Reading a nanobody interface on a bacterial DUF4325 protein

The surface this nanobody covers is mostly helical, with a short stretch of loop, and mixes charged, polar and hydrophobic side chains. It belongs to a bacterial DUF4325 domain-containing protein, of which the sequence here may be just one domain. Every structure and outcome below is a computer prediction, not a measurement.

Target: MVIKITDHVTRCHTNNDGEKIFNLIKPLIDKGNKVELSFNGIDSITSSFVNSAFIELLQYFEFSHIRSRLNFISTNKSINQIIRKRFKFETEDRQKLELREAI

Starting nanobody: QVQLQESGGGLVQPGGSLRLSCAASGSNFTLYIMGWYRQDPGKGRELVALIAGGGSTEYAGSVKGRFTISRDNAKNTVYLEMSSLKPEDTAVYYCNAKRYLVGGRVLDFWGQGTQVTVSS

This is the structural model for those sequences.
């Protein structure tokens, strides 16, 4: 199933922008659908958008499930890097920092 | 949410060994820092050991070299292998699961505890 982001938000900048996208994709992933999210017409995104749209999915699903069901198309290098960095931090790097601080 | 159940506690002589287990329910086990804490009567809980989802560990100085924390992510289980046990290791041992979220929120879950008694 393909969802074009520009059909629902004009920009990918705020937490509110991301929440709108989250509310569309979360129910579909819940049902086990494969979702292709198109960034056609979007040239940049923010960490705030990624947090509310995608990182929030980690509250509901295994990371492996998200990776198998959610695909990003019509992206660019900057968009891909932000998404990858945010997921890597939340699934790997945050724990390393918190472990060192606990001692 | 996460539910934690400890097992493996008991009575053991000084110098003995025990293996504690903690079974976790819920999703995203690998995103939790798992830990063992212990508590003497009338005192606060003290850190014993921590393990991140990727396997990195930290230990309290008092148990370093004697205790080993490990995890099996396929079984959603964390272990504490205790050796060279001393009377001062006597405590209720608690399993902990902690996950740090964006925005500074922390998810923090505890088991009910298992008694370890080291006595001659």
């Amino acid at each position: 199933m393909v969802i074009k982001i520009t059909d629902h938000v004009t920009r990918c900048h705020t937490n509110n922008d991301g929440e709108k996208i989250f509310n569309l994709i979360k129910p579909l992933i819940d049902k086990g659908n494969k979702v292709e999210l198109s960034f056609n017409g979007i040239d940049s995104i923010t960490s705030s958008f990624v947090n509310s749209a995608f990182i929030e999915l980690l509250q509901y699903f295994e990371f492996s499930h998200i990776r198998s069901r959610l695909n990003f198309i019509s992206t660019n290098k900057s968009i891909n890097q932000i998404i990858r960095k945010r997921f890597k931090f939340e699934t790997e790097d945050r724990q390393k920092l918190e472990l060192r601080e606990a001692i | 949410q996460v539910q934690l159940q400890e097992s493996g506690g008991g009575l053991v002589q000084p110098g003995g060994s025990l293996r504690l287990s903690c079974a976790a329910s819920g999703s995203n086990f690998t995103l939790y820092i798992m830990g063992w804490y212990r508590q003497d009567p009338g005192k606060g809980r003290e850190l014993v050991a921590l393990i991140a989802g990727g396997g990195s560990t930290e230990y309290a100085g008092s148990v370093k070299g004697r205790f080993t924390i490990s995890r099996d992510n396929a079984k959603n289980t964390v272990y504490l292998e205790m050796s060279s046990l001393k009377p001062e290791d006597t405590a209720v041992y608690y399993c902990n699961a902690k996950r740090y979220l964006v925005g500074g929120r922390v998810l923090d879950f505890w088991g009910q505890g298992t008694q370890v008694t080291v006595s001659s």

Residues are numbered sequentially along each chain, not by an antibody scheme. All mutations are in the binder, and each variant is built on and compared with the incumbent, the best design so far.

1. What does Val102Tyr do in CDR3, where valine only grazes the target's Asn51, Arg86, Glu90 and Arg94? Predicted affinity rises, and the variant becomes the incumbent. The tyrosine rests against the target's Asn51 and Ile55 and hydrogen-bonds to its Glu56. A long ring with a polar tip probably reaches a surface that valine cannot.

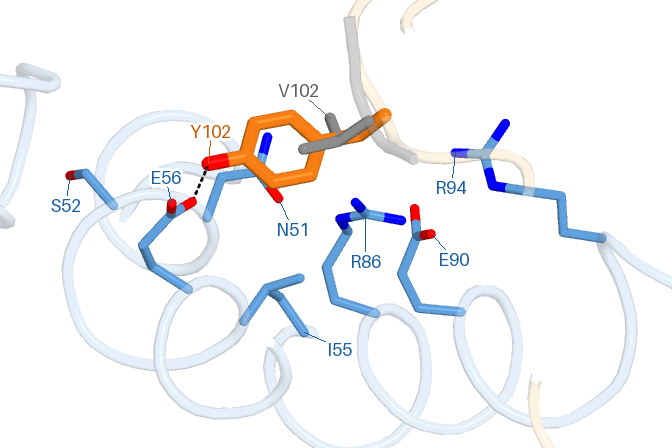
Val102Tyr near the target's Asn51, Ile55 and Glu56, with the old side chain gray, the new one orange and target residues blue. Here and below, any dashes link polar atoms that lie close in one sampled model; the text follows the consensus of the predictions, so the two can differ.

2. In CDR2, Ser56 skims the target's Leu99, while Glu58 lies against its Leu99 and Ile103. How do Ser56Glu and Glu58Val fare together? They come out ahead in the prediction, and both are kept. The new glutamate forms a salt bridge with the target's Lys96, and the valine keeps the hydrophobic contacts without bringing a charge to them. Either change could be responsible.

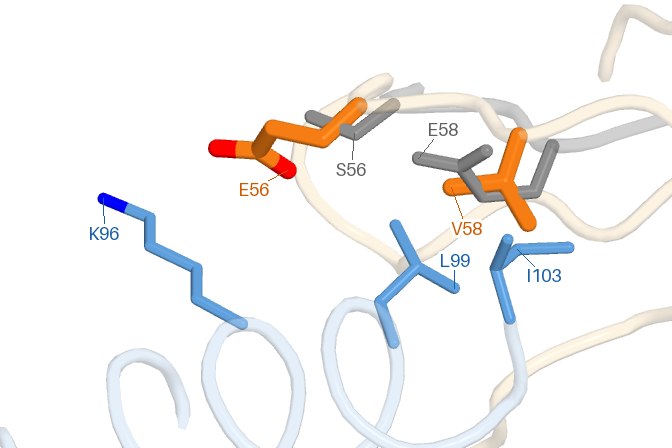
Ser56Glu and Glu58Val with the target's Lys96, Leu99 and Ile103.

3. What follows from Tyr100Arg with Tyr102Ala, when the first tyrosine lies on the target's Arg94 and Glu98 and the second on its Asn51, Ile55 and Glu56? The calculation disfavors the pair. The arginine bridges to the target's Glu98 but sits near the like charge of Arg94, and the alanine makes only glancing contact. Losing the ring at 102 is a plausible cause.

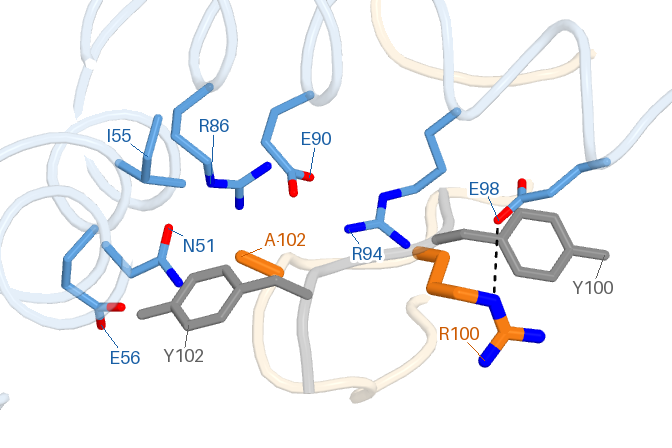
Tyr100Arg and Tyr102Ala with the target's Ile55, Glu56, Arg94 and Glu98.

4. Suppose Glu56Asp shortens the binder's partner for target Lys96, while Tyr102Val replaces the ring lying on target Asn51 and Ile55. What then? The modelled interface deteriorates. Aspartate makes no salt bridge, and valine settles against the target's Glu90 instead. Both side chains seem too short for the former partners, though their costs cannot be separated.

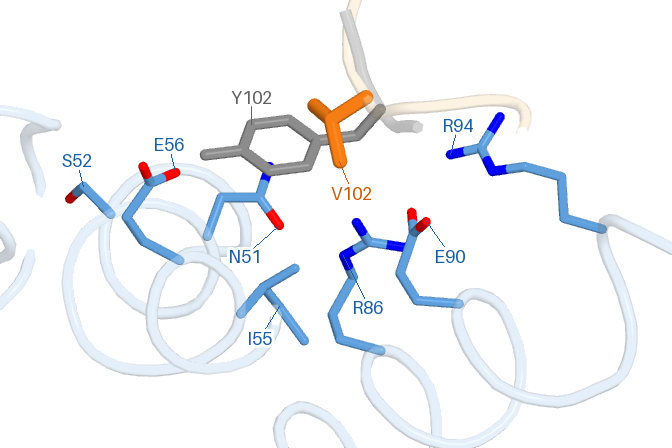
Tyr102Val with the target's Asn51, Ile55, Glu56 and Glu90.

5. Does Thr30Lys matter in CDR1, where the threonine's backbone hydrogen-bonds to the target's Gln95? The prediction is about level, so the incumbent stays. Lysine keeps the same bond and adds nothing, as one might expect when contact runs through the main chain.

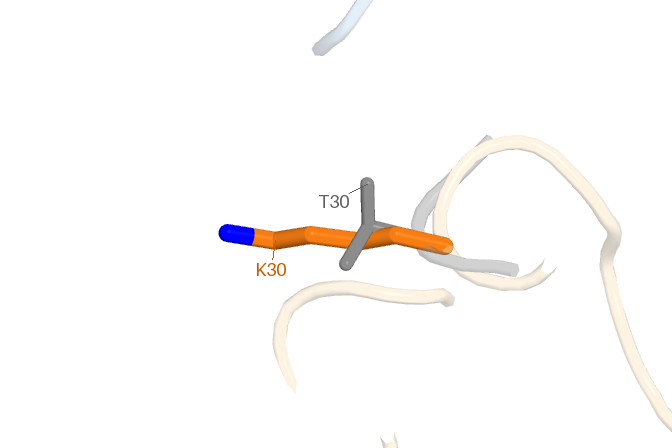
Thr30Lys, with no target residue close enough to be drawn.

6. The binder's Leu31 touches the target's Thr91 and bonds through its backbone to Gln95, while Ile33 touches target Gln95 and Leu99. What comes of Leu31Ala with Ile33Val? This variant is less likely to bind, by the model. Valine preserves its contacts, but alanine loses Thr91, and the binder's Asn28 loses its hydrogen bonds to the target backbone. The leucine may help seat CDR1.

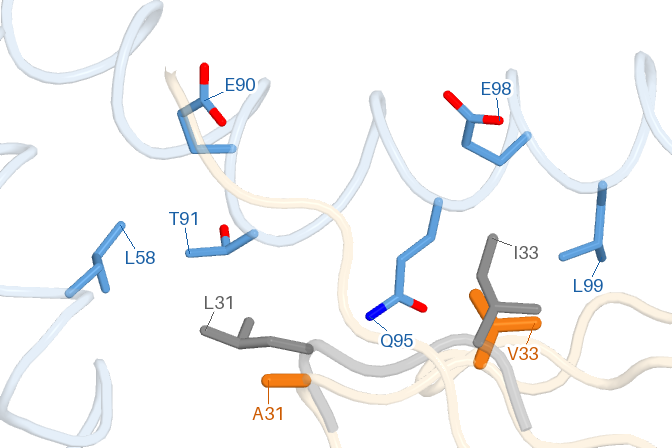
Leu31Ala and Ile33Val with the target's Thr91, Gln95 and Leu99.

7. How does the model receive Asn28Arg with Leu50Trp? The asparagine hydrogen-bonds to the backbone of target Leu58, Phe61 and Phe63, and the leucine touches target Leu99. Predicted affinity hardly moves, and neither mutation is kept. Arginine bonds to the backbone of target Leu58, Gln59 and Tyr60, while tryptophan spreads over target Glu98, Leu99 and Ala102. Touching more residues is not necessarily a gain.

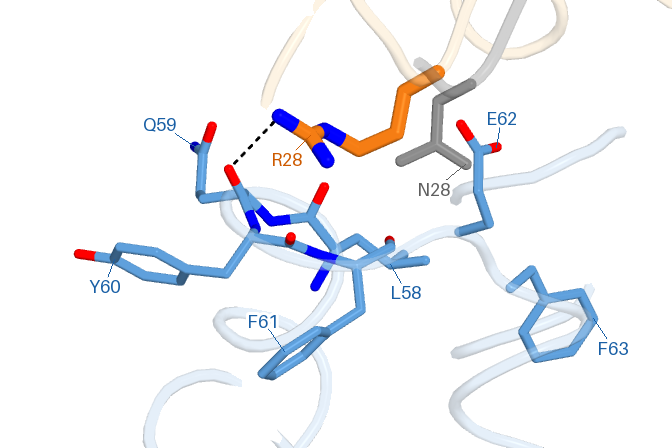
Asn28Arg beside the target's Leu58 through Phe63.

8. Ile33 sits on the target's Gln95 and Leu99, and Arg105 only brushes its Glu56 and Gln59. Where do Ile33Met and Arg105His leave the design? It comes out behind in the prediction. Methionine trades target Gln95 for Glu98, and histidine has no lasting contact. The flexible methionine may fit less snugly, or the loss of a positive charge near the target's Glu56 may count.

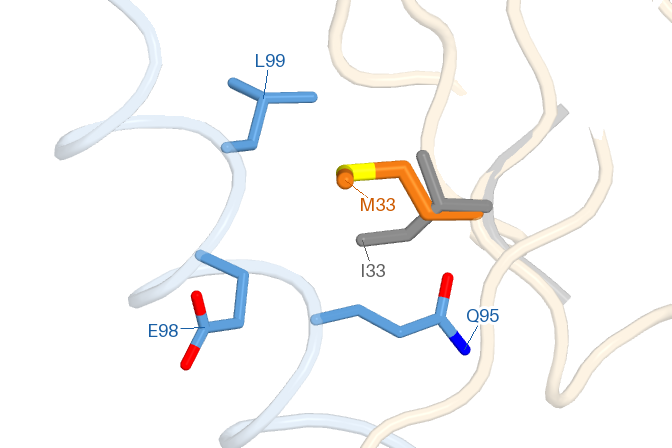
Ile33Met with the target's Gln95, Glu98 and Leu99.

9. What about Tyr102Val alone, replacing the contacts with target Asn51, Ile55 and Glu56? Predicted affinity falls. Valine again lies against the target's Glu90 instead. This isolates the tyrosine's value and suggests that its removal could be enough to explain variants 3 and 4.

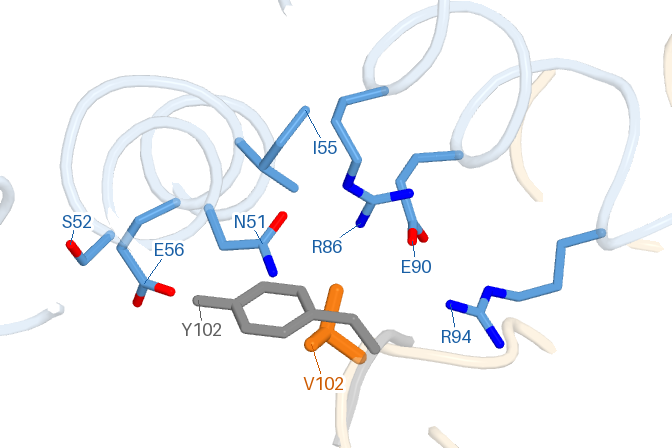
Tyr102Val among the target's Asn51, Ile55, Glu56 and Glu90.

10. What happens with Asn28Pro and Ile33Val, given the asparagine's three bonds to the target backbone and the isoleucine's contacts with target Gln95 and Leu99? The modelled interface improves, making this the incumbent. Proline gives up those bonds and rests on the target's Phe61 and Glu62, while the binder's Phe29 and Thr30 gain hydrogen bonds to Glu62. Valine adds target Glu98, though the binder's Glu56 stops packing against Lys96. Proline may set the loop in a useful shape, but the credit belongs to the pair.

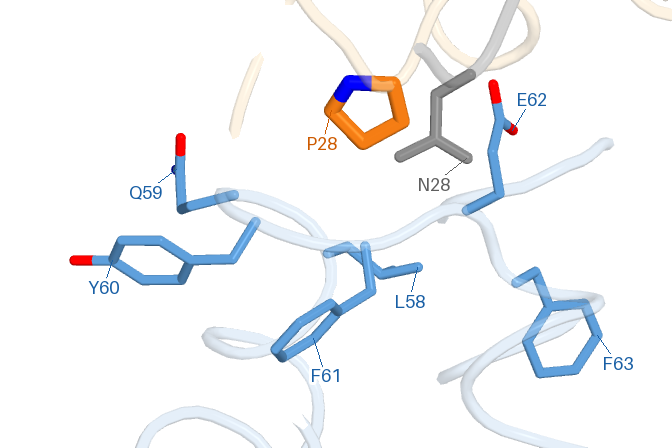
Asn28Pro with the target's Leu58, Phe61, Glu62 and Phe63.

11. Leu31 now touches the target's Leu58 and Thr91, and Tyr100 its Arg94 and Glu98. How do Leu31Glu and Tyr100Asp compare? They are strongly disfavored by the calculation. The glutamate loses the leucine's packing and approaches target Glu62, while the aspartate sits close to target Glu98. Repulsion between like charges probably contributes at both sites.

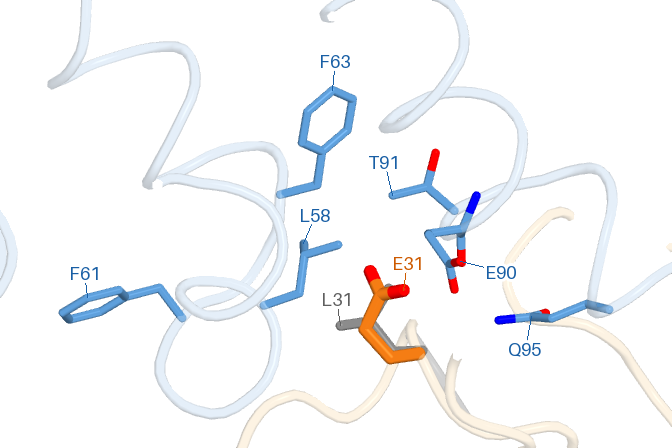
Leu31Glu with the target's Leu58, Phe61, Thr91 and Gln95.

12. What is the effect of Pro28Asn with Tyr102Ile, changing the residues that lie on target Phe61 and Glu62 and on target Asn51, Ile55 and Glu56? By the model, binding becomes less likely. Asparagine recovers its old bonds, but those from binder Phe29 and Thr30 to target Glu62 vanish. Isoleucine keeps Asn51 and Ile55 yet lacks a hydroxyl for Glu56. Either loss could matter.

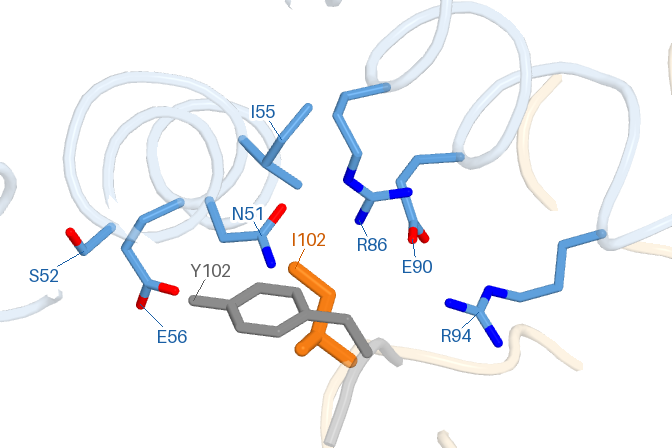
Tyr102Ile with the target's Asn51, Ile55 and Glu56.

13. In CDR3, Arg99 touches the target's Leu58 and hydrogen-bonds to its backbone. What does Arg99Trp bring? Predicted affinity falls sharply. Tryptophan lies against target Leu58 and Gln59 without that bond, and the binder's Val33 loses target Glu98. The broad, rigid ring may disturb how the loops sit.

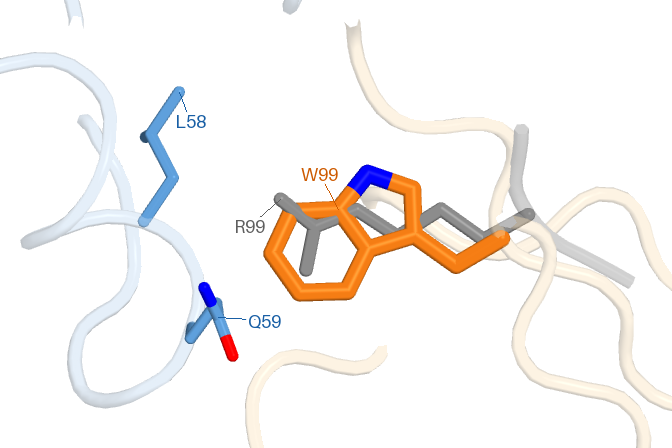
Arg99Trp with the target's Leu58 and Gln59.

14. The binder's Lys98 scarcely reaches the target's Glu98, while Tyr100 lies on that glutamate and on target Arg94. Do Lys98Arg and Tyr100Arg shift the balance? The calculation shows no clear preference, and the incumbent stands. Both arginines touch the glutamate, and Arg100 forms a salt bridge with it while keeping the backbone bond to Arg94. In this pairing, arginine seems a fair substitute for the ring.

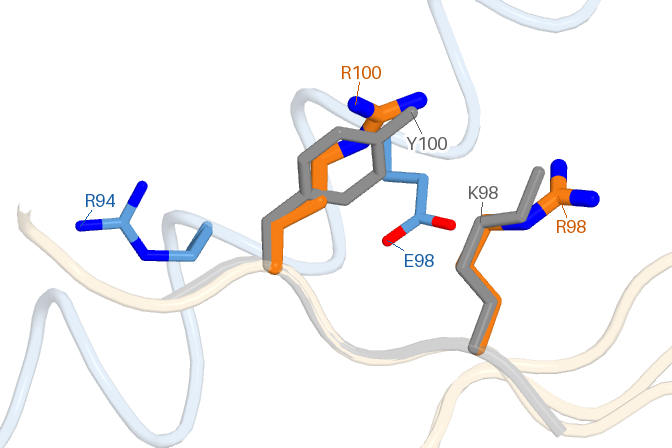
Lys98Arg and Tyr100Arg with the target's Arg94 and Glu98.

15. How do Val33Tyr and Leu101Arg fare, when the valine meets target Gln95, Glu98 and Leu99 and the leucine grazes target Gln59 and Arg94? They come out far behind in the prediction. Arginine gains a salt bridge to the target's Glu56, but tyrosine retains only Glu98, and the binder's Ala52 and Arg99 lose contacts too. The ring may be too large for the valine's place.

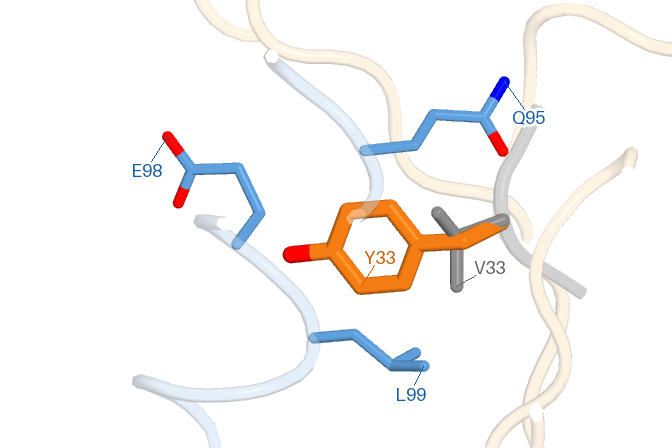
Val33Tyr with the target's Gln95, Glu98 and Leu99.

16. In CDR2, Ala52 touches the target's Gln95 and Leu99, and the backbone of Gly53 bonds to Gln95. What results from Ala52Met with Gly53Val? The modelled interface deteriorates greatly. Methionine keeps only Leu99, and although valine touches Gln95, the backbone bonds to it from binder positions 30, 31 and 53 all disappear. Added bulk probably blocks a close approach.

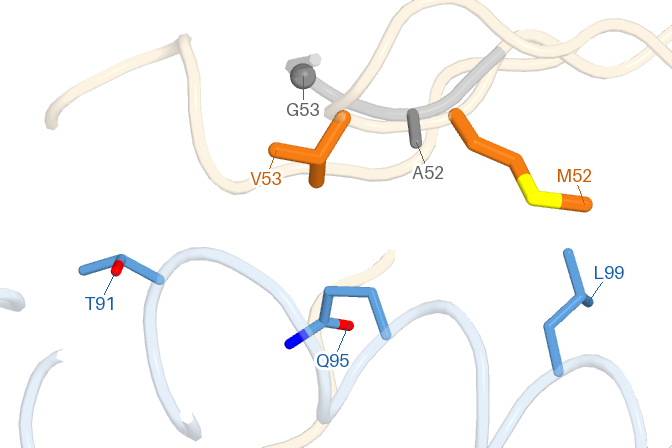
Ala52Met and Gly53Val with the target's Thr91, Gln95 and Leu99.

17. And Thr30Ser with Ala52Pro, where threonine bonds to target Glu62 and Gln95 and alanine touches target Gln95 and Leu99? The variant is much less likely to bind, by the model. Serine keeps the hydrogen bonds, losing only packing on Glu62, and proline keeps alanine's partners. The contacts do not explain so large a drop, though proline might strain CDR2.

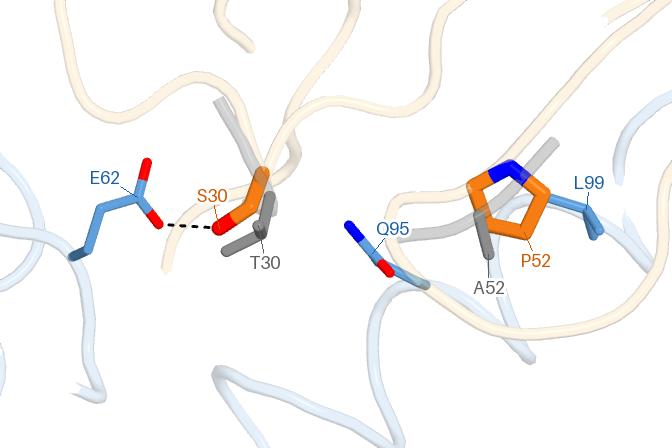
Thr30Ser and Ala52Pro with the target's Glu62, Gln95 and Leu99.

18. What does Ser27Asn change, at a serine in faint contact with the target's Gln59 and Tyr60? Predicted affinity is essentially unchanged, and serine stays. Asparagine merely brushes Gln59, which suggests a peripheral position.

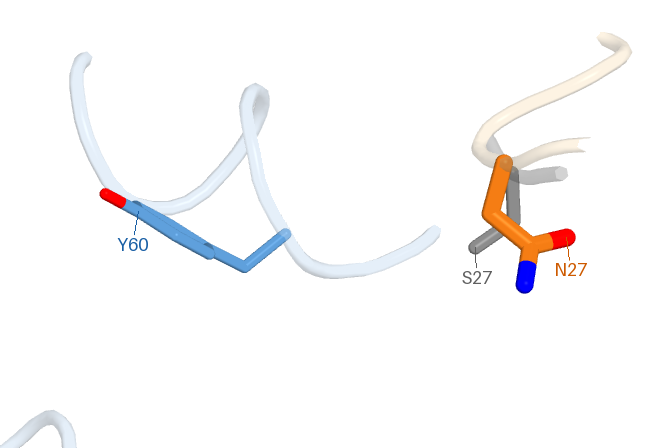
Ser27Asn near the target's Tyr60.

19. How does Arg99Leu compare, replacing the arginine that touches and hydrogen-bonds to target Leu58? It comes out about even in the prediction and is not adopted. The leucine has only slight contact with the target's Leu58 and Gln59. The arginine's bond thus looks dispensable, so tryptophan's cost in variant 13 more likely came from its shape.

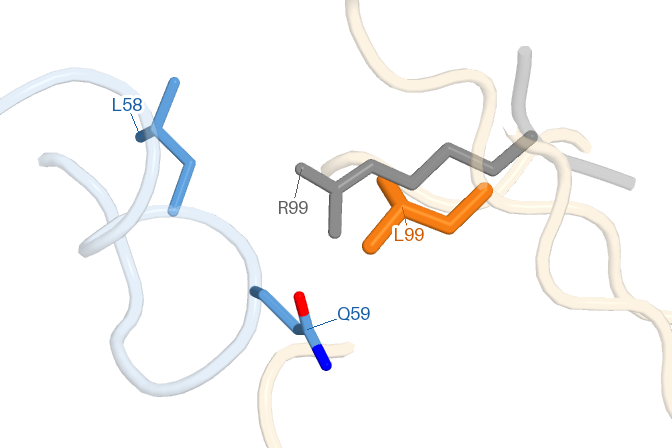
Arg99Leu with the target's Leu58 and Gln59.

The best design is variant 10, carrying Asn28Pro, Ile33Val, Ser56Glu, Glu58Val and Val102Tyr. It comes out far ahead of the start in the prediction, and its interface is modelled with confidence.

Final nanobody: QVQLQESGGGLVQPGGSLRLSCAASGSPFTLYVMGWYRQDPGKGRELVALIAGGGETVYAGSVKGRFTISRDNAKNTVYLEMSSLKPEDTAVYYCNAKRYLYGGRVLDFWGQGTQVTVSS

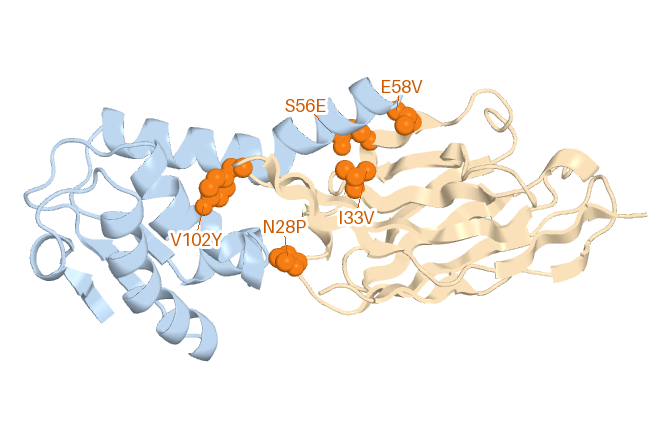
The whole final complex, with the target pale blue, the binder pale orange and the side chains that differ from the start as orange spheres.

What does this target want from a binder? The predictions most clearly favor tyrosine at binder position 102, covering the target's Asn51 and Ile55 and bonding to its Glu56. In CDR1 they favor Pro28 together with Val33, with positions 29 and 30 bonding to target Glu62 and a hydrophobic Leu31 against target Leu58 and Thr91. Around the target's Gln95 and Leu99 they favor compact residues: Val33, Ala52, Gly53 and Val58, the last adopted jointly with the binder's Glu56. At binder position 100, tyrosine suits the target's Arg94 and Glu98, as does arginine when paired with Lys98Arg.

The predictions weigh against tryptophan at binder position 99 and valine at 102. With less certainty, since these came in pairs, they also disfavor acidic side chains at 31 and 100, bulk at 33, 52 and 53, and proline at 52.